A phenylalanine sits in a loop just beyond the end of a helix in our target, the ATP-dependent Clp protease adapter protein ClpS 2. What does a binder need to hold on to such a surface? We start with a nanobody of 120 residues and make each step on the template, meaning the best design so far. Every structure and outcome here is a computed prediction, untested by experiment.

The target sequence is: MSDSPVDLKPKPKVKPKLERPKLYKVMLLNDDYTPREFVTVVLKAVFRMSEDTGRRVMMTAHRFGSAVVVVCERDIAETKAKEATDLGKEAGFPLMFTTEPEE

The starting nanobody is: QVQLVESGGGMVQPGGSLRLSCAASGFTFSDYGMSWVRRAPGKGPEWVSTIKSSDGKTSYADSVKGRFTISRDNAKNTLYLQMNSLKPEDTALYYCATKVTIDGEESFHWGQGTQVTVSS

Predicted starting complex, target first:
Amino acid sequence: MSDSPVDLKPKPKVKPKLERPKLYKVMLLNDDYTPREFVTVVLKAVFRMSEDTGRRVMMTAHRFGSAVVVVCERDIAETKAKEATDLGKEAGFPLMFTTEPEE
Amino acid sequence: QVQLVESGGGMVQPGGSLRLSCAASGFTFSDYGMSWVRRAPGKGPEWVSTIKSSDGKTSYADSVKGRFTISRDNAKNTLYLQMNSLKPEDTALYYCATKVTIDGEESFHWGQGTQVTVSS
């Protein structure tokens, strides 16, 4: 007999409410070497921020060590974080964007 | 050992020109992008210009577009910044910077800088 409750038994009912997609934060990490204007340029170019929003995010990272840049689906977050980090690398700066789950 | 040495700074009048050099050693120069960064008195670092290793594309801060030209000579391991139409607000200590990967380890480097003074 299949004695496991998971084999041929009726599958668990799907809950009536839709499950929210798991979201990821893209995080900007502060460093003491990347110029502020360059950080703002990257935020505008990769994340489509206005000048004002980009400067606020950059200053948040400066003051608190990091800042949330955007919350989005995992593959998008990882792609954008890598794109932004690679712009820093190609310019010769230690600029770092990472991802982490929102919760 | 990675080393970057800037030179070519000096005192010039407004409207003048200077050419900065950055001599690089201790890494495969042609594999890495490079930037010029400046620090004016009482201010933090300001990005000036970048040249990519992969395609040689250049980019500039808005404050210097049309006046400054970044270039590199891979045979001489040297980065350049041609600065034309200099203004008093260009007065600063100028550095070159790079981020290299050696044996899987990334490290960030910049030199001691070269002083540019534009006085009226």
């Amino acid at each position: 007999m299949s004695d496991s409750p998971v084999d041929l038994k009726p599958k668990p009912k799907v809950k009536p409410k839709l499950e929210r997609p798991k979201l990821y934060k893209v995080m900007l990490l502060n460093d003491d070497y990347t110029p502020r204007e360059f950080v703002t340029v990257v935020l505008k170019a990769v994340f489509r921020m206005s000048e004002d929003t980009g400067r606020r995010v950059m200053m948040t990272a400066h003051r608190f060590g990091s800042a949330v840049v955007v919350v989005c689906e995992r593959d998008i977050a990882e792609t954008k974080a890598k794109e932004a980090t690679d712009l820093g690398k190609e310019a010769g700066f230690p600029l770092m964007f990472t991802t982490e789950p929102e919760e | 050992q990675v080393q970057l040495v800037e030179s070519g700074g000096g005192m010039v009048q407004p409207g003048g020109s200077l050419r900065l050099s950055c001599a690089a050693s201790g890494f495969t120069f042609s594999d890495y992008g490079m930037s010029w960064v400046r620090r004016a008195p009482g201010k933090g670092p300001e990005w000036v210009s970048t040249i990519k290793s992969s395609d040689g594309k250049t980019s500039y801060a808005d404050s210097v577009k049309g006046r400054f030209t970044i270039s590199r000579d891979n045979a001489k391991n040297t980065l350049y910044l041609q600065m034309n139409s200099l203004k008093p607000e260009d007065t600063a200590l100028y550095y070159c910077a790079t981020k290299v990967t050696i044996d899987g380890e990334e490290s960030f480097h910049w030199g001691q800088g070269t002083q540019v003074t534009v006085s009226s």

Residues are numbered sequentially along each chain, without an antibody scheme, and substitutions are always in the binder.

## Step 1: CDR1 and CDR3

The starting nanobody has no reliable pose, so its Gly33 in CDR1 and Lys99 in CDR3 have no contacts to assign. What does G33T/K99F do? Computed binding goes down, and the start remains the template. The variant cannot be placed reliably either, so contacts offer no explanation.

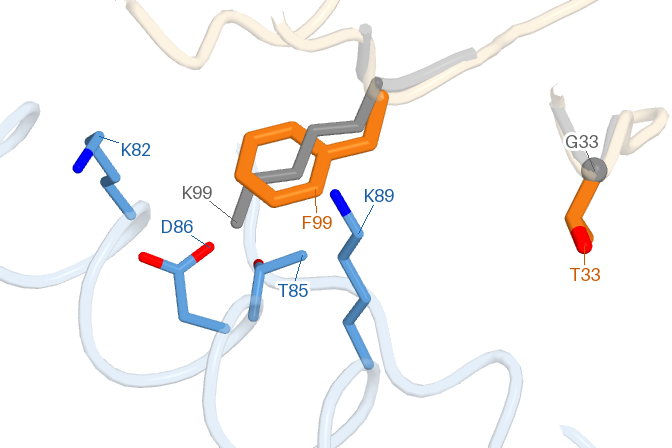
G33T/K99F, with the old binder laid onto the new pose, shows old side chains in gray, new ones in orange, and target Lys82, Thr85, Asp86 and Lys89 in blue. Throughout, dashed lines are the polar contacts of just the one model drawn; the text counts only contacts that most of the models share.

## Step 2: Positions 52, 98 and 106

Still without contacts to guide us, what should we expect from K52R/T98V/E106D, which alters CDR2 and CDR3 but preserves every charge? Computed binding goes up sharply, and this becomes the template. A defined pose appears: binder Asp106 forms a salt bridge with target Lys89, while Arg52 grazes target Glu90 and Val98 grazes target Gly92. The shorter acid may position its charge better, but this step cannot divide the credit.

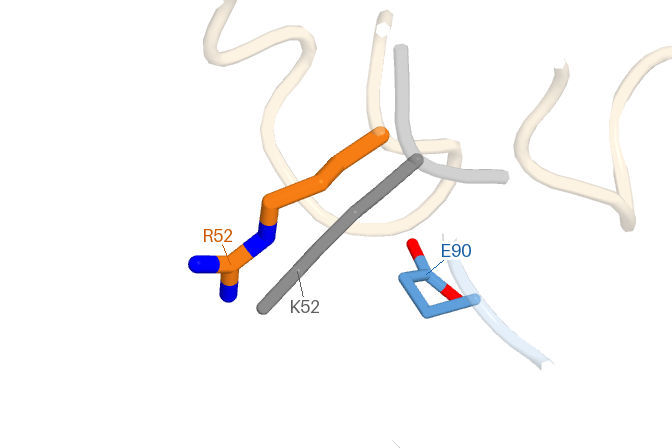
K52R is shown with target Glu90.

## Step 3: Reversing a charge

Glu105 in CDR3 has no lasting contact with the target. Does reversing its charge with E105R matter? Computed binding is essentially unchanged, and the template stays. Arginine finds no steady partner either, which probably explains the indifference.

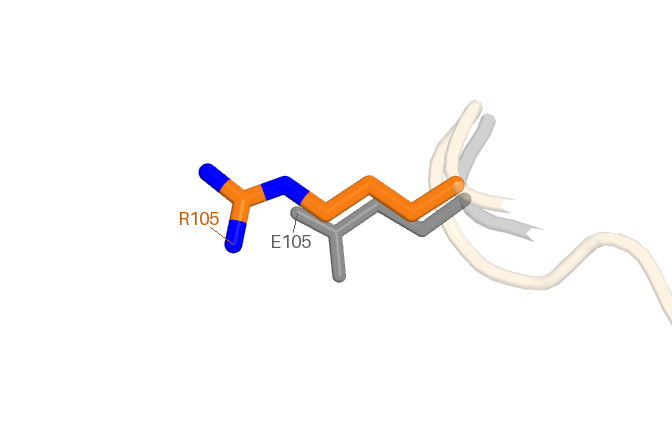
E105R is shown with no target residue near enough to draw.

## Step 4: Positions 33, 98 and 99

Binder Gly33 brushes target Glu90, Ala91 and Gly92, Val98 grazes that same glycine, and Lys99 rests against target Lys89 and Gly92. How does G33S/V98T/K99F fare? Computed binding goes down steeply, and the pose becomes uncertain. Serine may crowd the helix end, or threonine may be too polar at 98, but the effects are entangled.

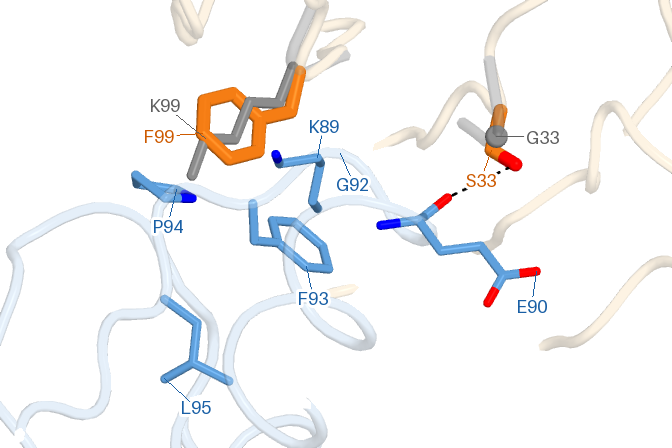
G33S and K99F appear with target Lys89, Glu90, Gly92, Phe93, Pro94 and Leu95.

## Step 5: An amide and a longer acid

Gly33 lies by the target's helix end, and Asp106 pairs with target Lys89. What follows from G33N/D106E? Down goes computed binding, by a large margin, leaving no dependable pose. The charge at 106 survives, so the likelier causes are its altered reach, added bulk at 33, or both.

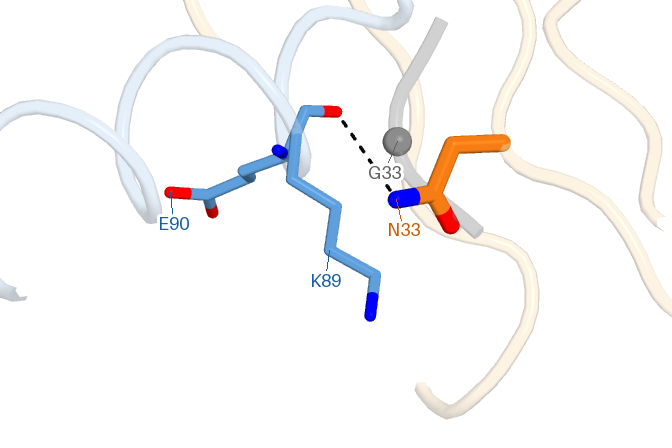
G33N is drawn beside target Lys89 and Glu90.

## Step 6: A glycine in CDR3

Binder Asp103 makes no consistent target contact. What happens when D103G removes its side chain? Computed binding holds about level, and the template keeps its aspartate. Glycine makes no regular contact either, suggesting that this position contributes little to the interface.

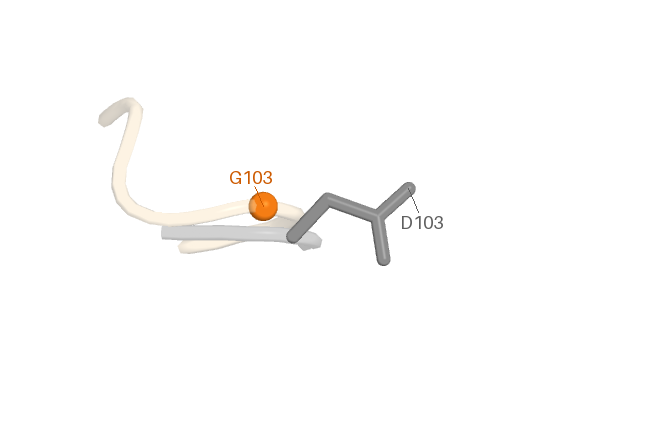
D103G appears with no target residue within drawing range.

## Step 7: CDR1 and CDR2

Binder Gly33 and Arg52 both touch target Glu90 lightly. How does the complex respond to G33N/R52Y? Computed binding goes far down, and the nanobody has no convincing placement. Losing a positive charge beside an acid could hurt, as could asparagine's bulk, though neither is tested alone.

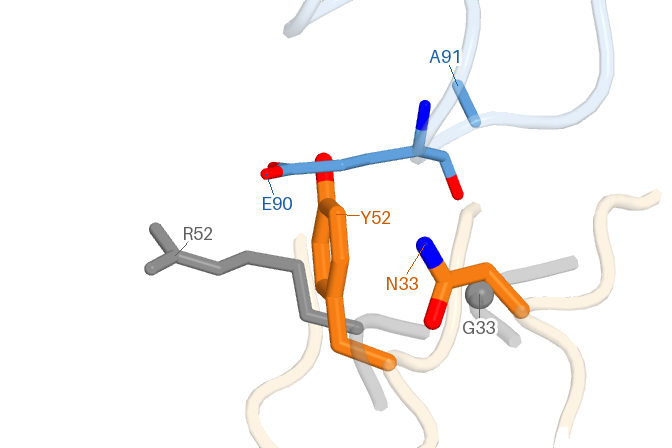
G33N/R52Y is shown with target Glu90 and Ala91.

## Step 8: Positions 33, 34 and 54

Binder Gly33, Met34 and Ser54 all skim target Glu90, and the first two also reach target Ala91. Where does G33Y/M34L/S54H take us? Computed binding goes down heavily, with no trustworthy pose. Light contact need not mean spare room, and the two new rings may simply not fit.

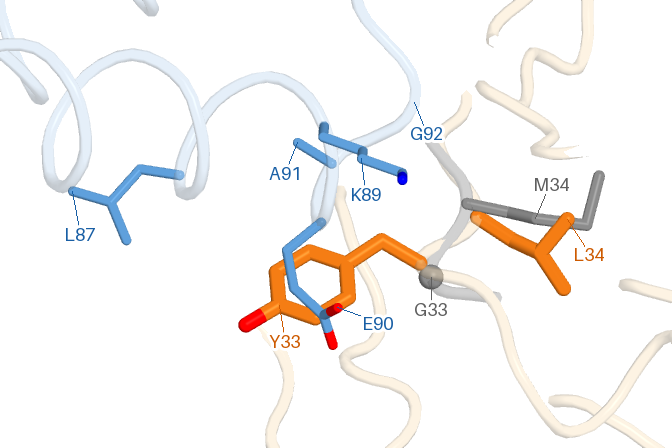
G33Y and M34L, laid onto the template's pose, appear with target Leu87, Lys89, Glu90, Ala91 and Gly92.

## Step 9: A glycine and two serines

Near Gly33, binder Ser35 hydrogen bonds to the backbone of target Ala91 and lies against target Phe93, the loop phenylalanine. Binder Ser53 hydrogen bonds to target Glu90. What comes of G33L/S35M/S53D? Computed binding goes down a long way, and no clear pose remains. Methionine lacks the hydroxyl, aspartate would face another acid, and leucine adds bulk, so any of them could contribute.

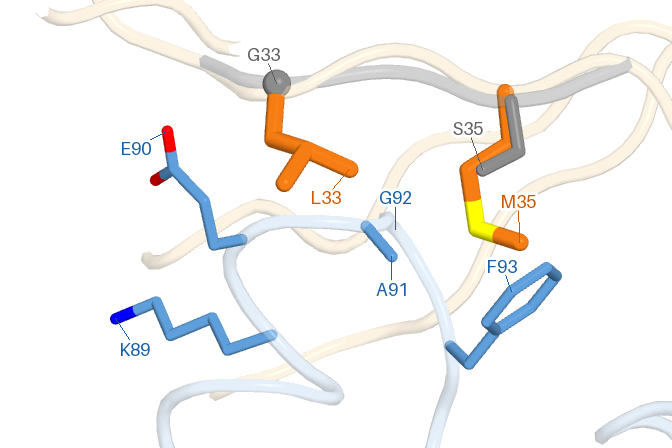
G33L and S35M, laid onto the template's pose, appear with target Lys89 through Phe93.

## Step 10: Position 99 alone

Binder Lys99 leans on target Lys89 and Gly92. What does K99F do by itself? Computed binding goes up, giving a new template. Phe99 keeps those contacts and adds target Phe93 and Pro94. Its ring probably suits these nonpolar neighbours, and a positive charge beside the target's lysine is gone. The same substitution was part of the losses in steps 1 and 4, so a group's outcome can conceal a useful member.

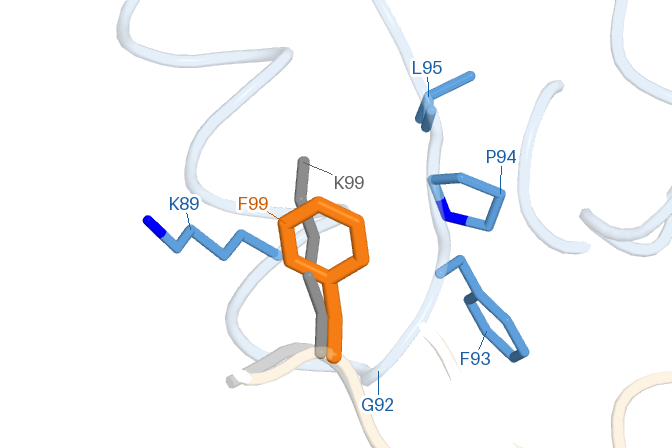
K99F is shown among target Lys89, Gly92, Phe93, Pro94 and Leu95.

## Step 11: Neighbours in CDR3

Val98 grazes target Gly92, while Phe99 covers target Lys89, Gly92, Phe93 and Pro94. What if V98T/F99K restores the starting residues? Computed binding goes down sharply, and the pose is no longer reliable. This variant differs from the well-placed design of step 2 only by Thr98, so valine matters despite its faint contact, perhaps by supporting the shape of CDR3.

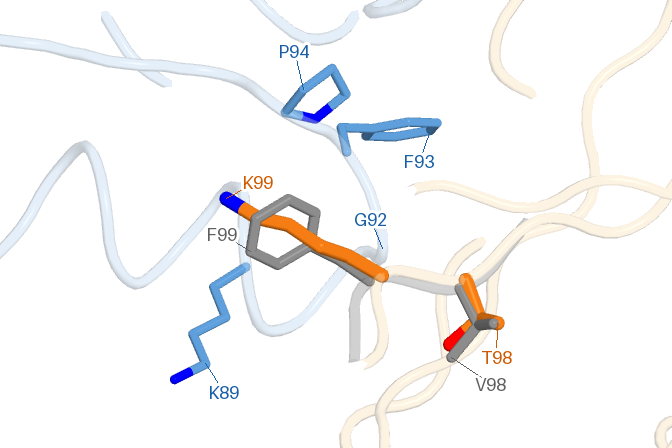
V98T/F99K is drawn with target Lys89, Gly92, Phe93 and Pro94.

## Step 12: Positions 31 and 97

Asp31 in CDR1 has no steady partner, and Ala97 in CDR3 just reaches target Ala91, Gly92 and Phe93. Which way does D31N/A97T move things? Computed binding goes up, and both substitutions enter the template. Thr97 hydrogen bonds to the backbone of target Gly92 and presses against Phe93, while binder Asn31 stays unengaged. Threonine's hydroxyl and methyl offer the likelier explanation, although A97T is not isolated.

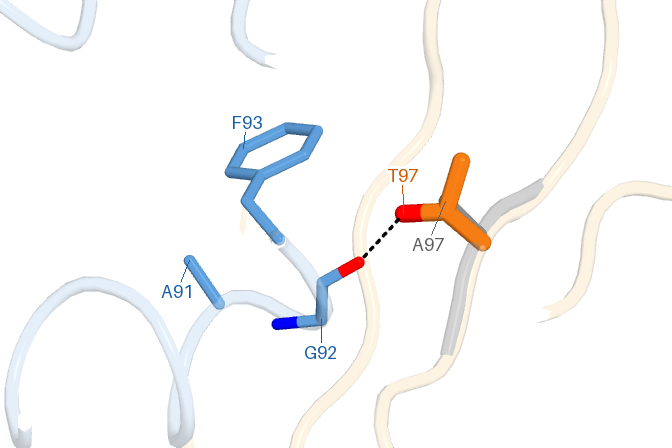
A97T is shown beside target Ala91, Gly92 and Phe93.

## Step 13: Neighbours in CDR1

Met34 brushes target Glu90 and Ala91, and Ser35 engages the target's Ala91 backbone and Phe93. What is the effect of M34E/S35G? Computed binding goes down greatly, without a credible pose. Glycine cannot supply serine's side-chain hydrogen bond, and a charge at 34 may disturb the nanobody's own packing or repel target Glu90.

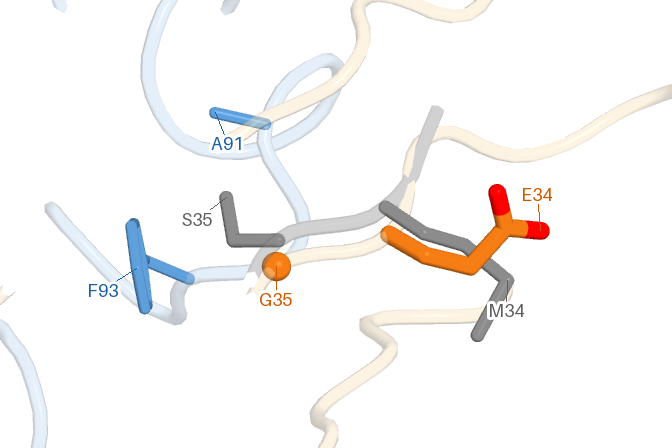
M34E/S35G appears with target Ala91 and Phe93.

## Step 14: The base of CDR3

Thr97 bonds to the target's Gly92 backbone and touches its Phe93, while Val98 only skims that glycine. How does T97A/V98T compare? Computed binding goes far down, although a pose survives. Ala97 and Thr98 make only glancing contacts. The lost hydrogen bond probably adds to the cost of threonine at 98 seen in step 11.

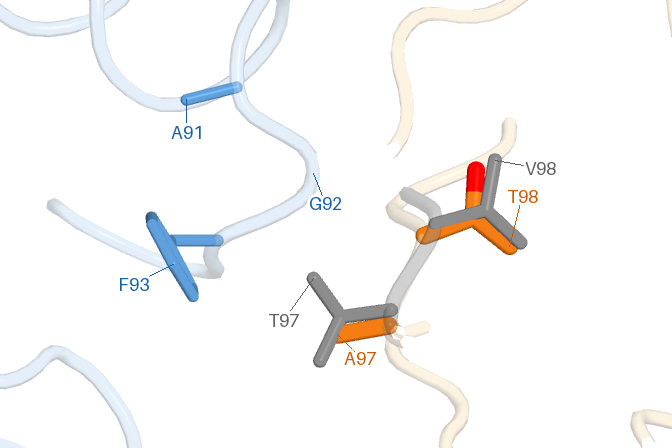
T97A/V98T is drawn with target Ala91, Gly92 and Phe93.

## Step 15: Positions 34 and 101

Met34 lightly touches target Glu90 and Ala91, and Thr101 in CDR3 hydrogen bonds to target Lys89. What would you predict for M34V/T101D? Computed binding goes down. Val34 keeps the light contacts, but Asp101 finds no steady partner, and binder Ser53 loses a hydrogen bond to target Glu90. Those missing bonds may explain the decline. Placing an acid near a lysine does not guarantee a salt bridge.

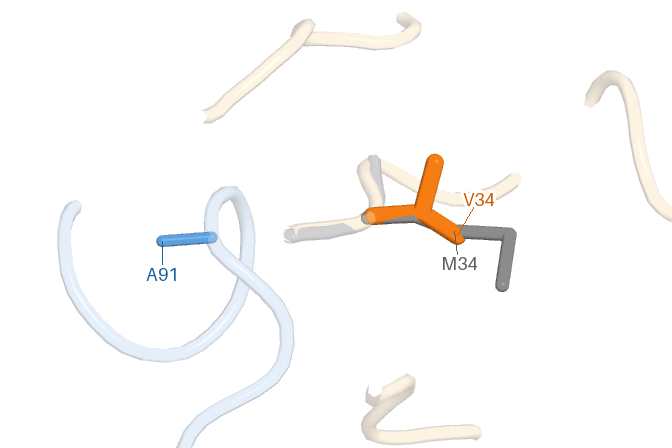
M34V is shown next to target Ala91.

## Step 16: Two rings and an arginine

Ser53 hydrogen bonds to target Glu90, Ser54 grazes it, and Phe99 lies across the target's loop. What does S53F/S54Y/F99R bring? Computed binding goes down steeply. Phe53 loses steady contact, and Tyr54 still only grazes the glutamate. Arg99 rests on target Lys89, Gly92 and Pro94 and hydrogen bonds to the backbone of target Phe93 and Leu95. These new bonds apparently cannot offset the loss of serine's bonds and the ring at 99.

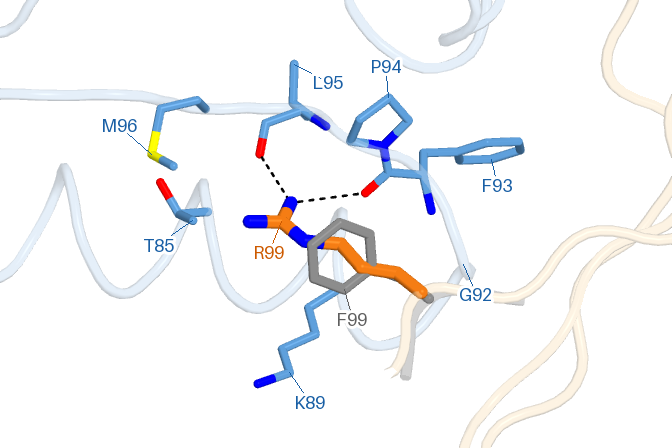
F99R appears among target Thr85, Lys89 and Gly92 through Met96.

## Step 17: One methyl group

Ser35 bonds to the backbone of target Ala91 and sits against target Phe93. What changes with S35T, which keeps the hydroxyl and adds a methyl? Computed binding goes down drastically, and the pose becomes uncertain. This lone substitution suggests a space too tight for branching. The methionine and glycine variants also fit a need for a small side chain with a hydroxyl.

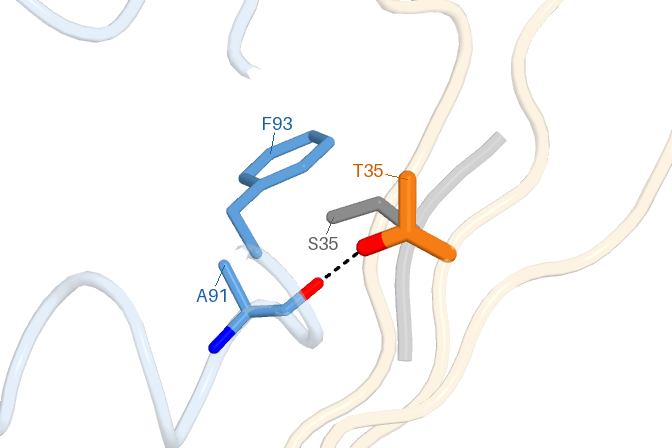
S35T is shown with target Ala91 and Phe93.

## Step 18: Across the three CDRs

Gly33 skims the target's helix end, Arg52 now rests against target Glu90, and Phe99 covers the adjoining loop. How does G33T/R52H/F99Y turn out? Computed binding goes down by a wide margin, with no reliable pose. Every variant replacing Gly33 does worse, which suggests crowding, but histidine's shorter reach or tyrosine's hydroxyl could also contribute.

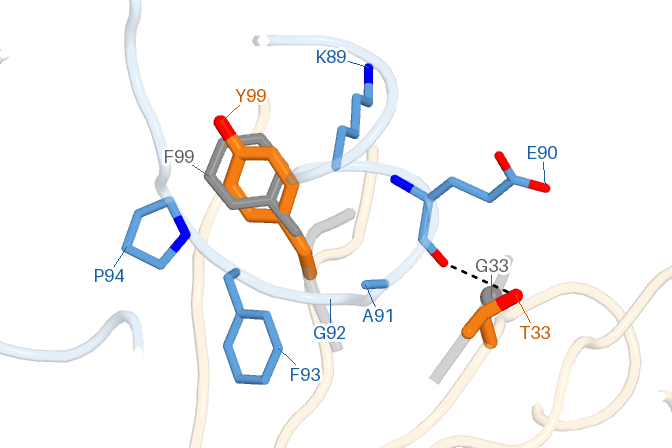
G33T and F99Y are drawn with target Lys89 through Pro94.

## What the target asks of a binder

The best design is the template from step 12, carrying D31N/K52R/A97T/T98V/K99F/E106D, with a confidently modelled interface and computed binding far above the start.

Its sequence is: QVQLVESGGGMVQPGGSLRLSCAASGFTFSNYGMSWVRRAPGKGPEWVSTIRSSDGKTSYADSVKGRFTISRDNAKNTLYLQMNSLKPEDTALYYCTVFVTIDGEDSFHWGQGTQVTVSS

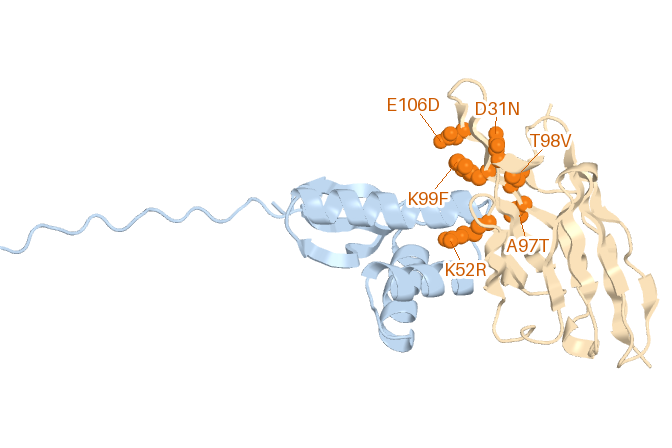
The whole final complex shows the target in pale blue, the binder in pale orange, and side chains that differ from the start as orange spheres.

The predictions favor a binder that surrounds target Phe93 and hydrogen bonds to the backbone just before it. Binder Ser35 and Thr97 supply those bonds through small hydroxyl-bearing side chains, while Phe99 and Phe108 lay aromatic rings against the loop. The framework, untested here, extends the surface: Val37, Pro45 and Trp47 meet target Pro35, and Trp110 meets target Tyr33.

At the helix end, the predictions favor well-placed polar partners: binder Arg52 and Ser53 for target Glu90, and binder Thr101 and Asp106 for target Lys89. They also favor valine over threonine at 98 and probably glycine at 33, although that glycine is never replaced alone. The substitutions tried at 103 and 105 make little difference. For predicted binding, the things to avoid are added bulk at 33 or 35, threonine at 98, and substitutions that give up the hydrogen bonds at 35, 53, 97 or 101.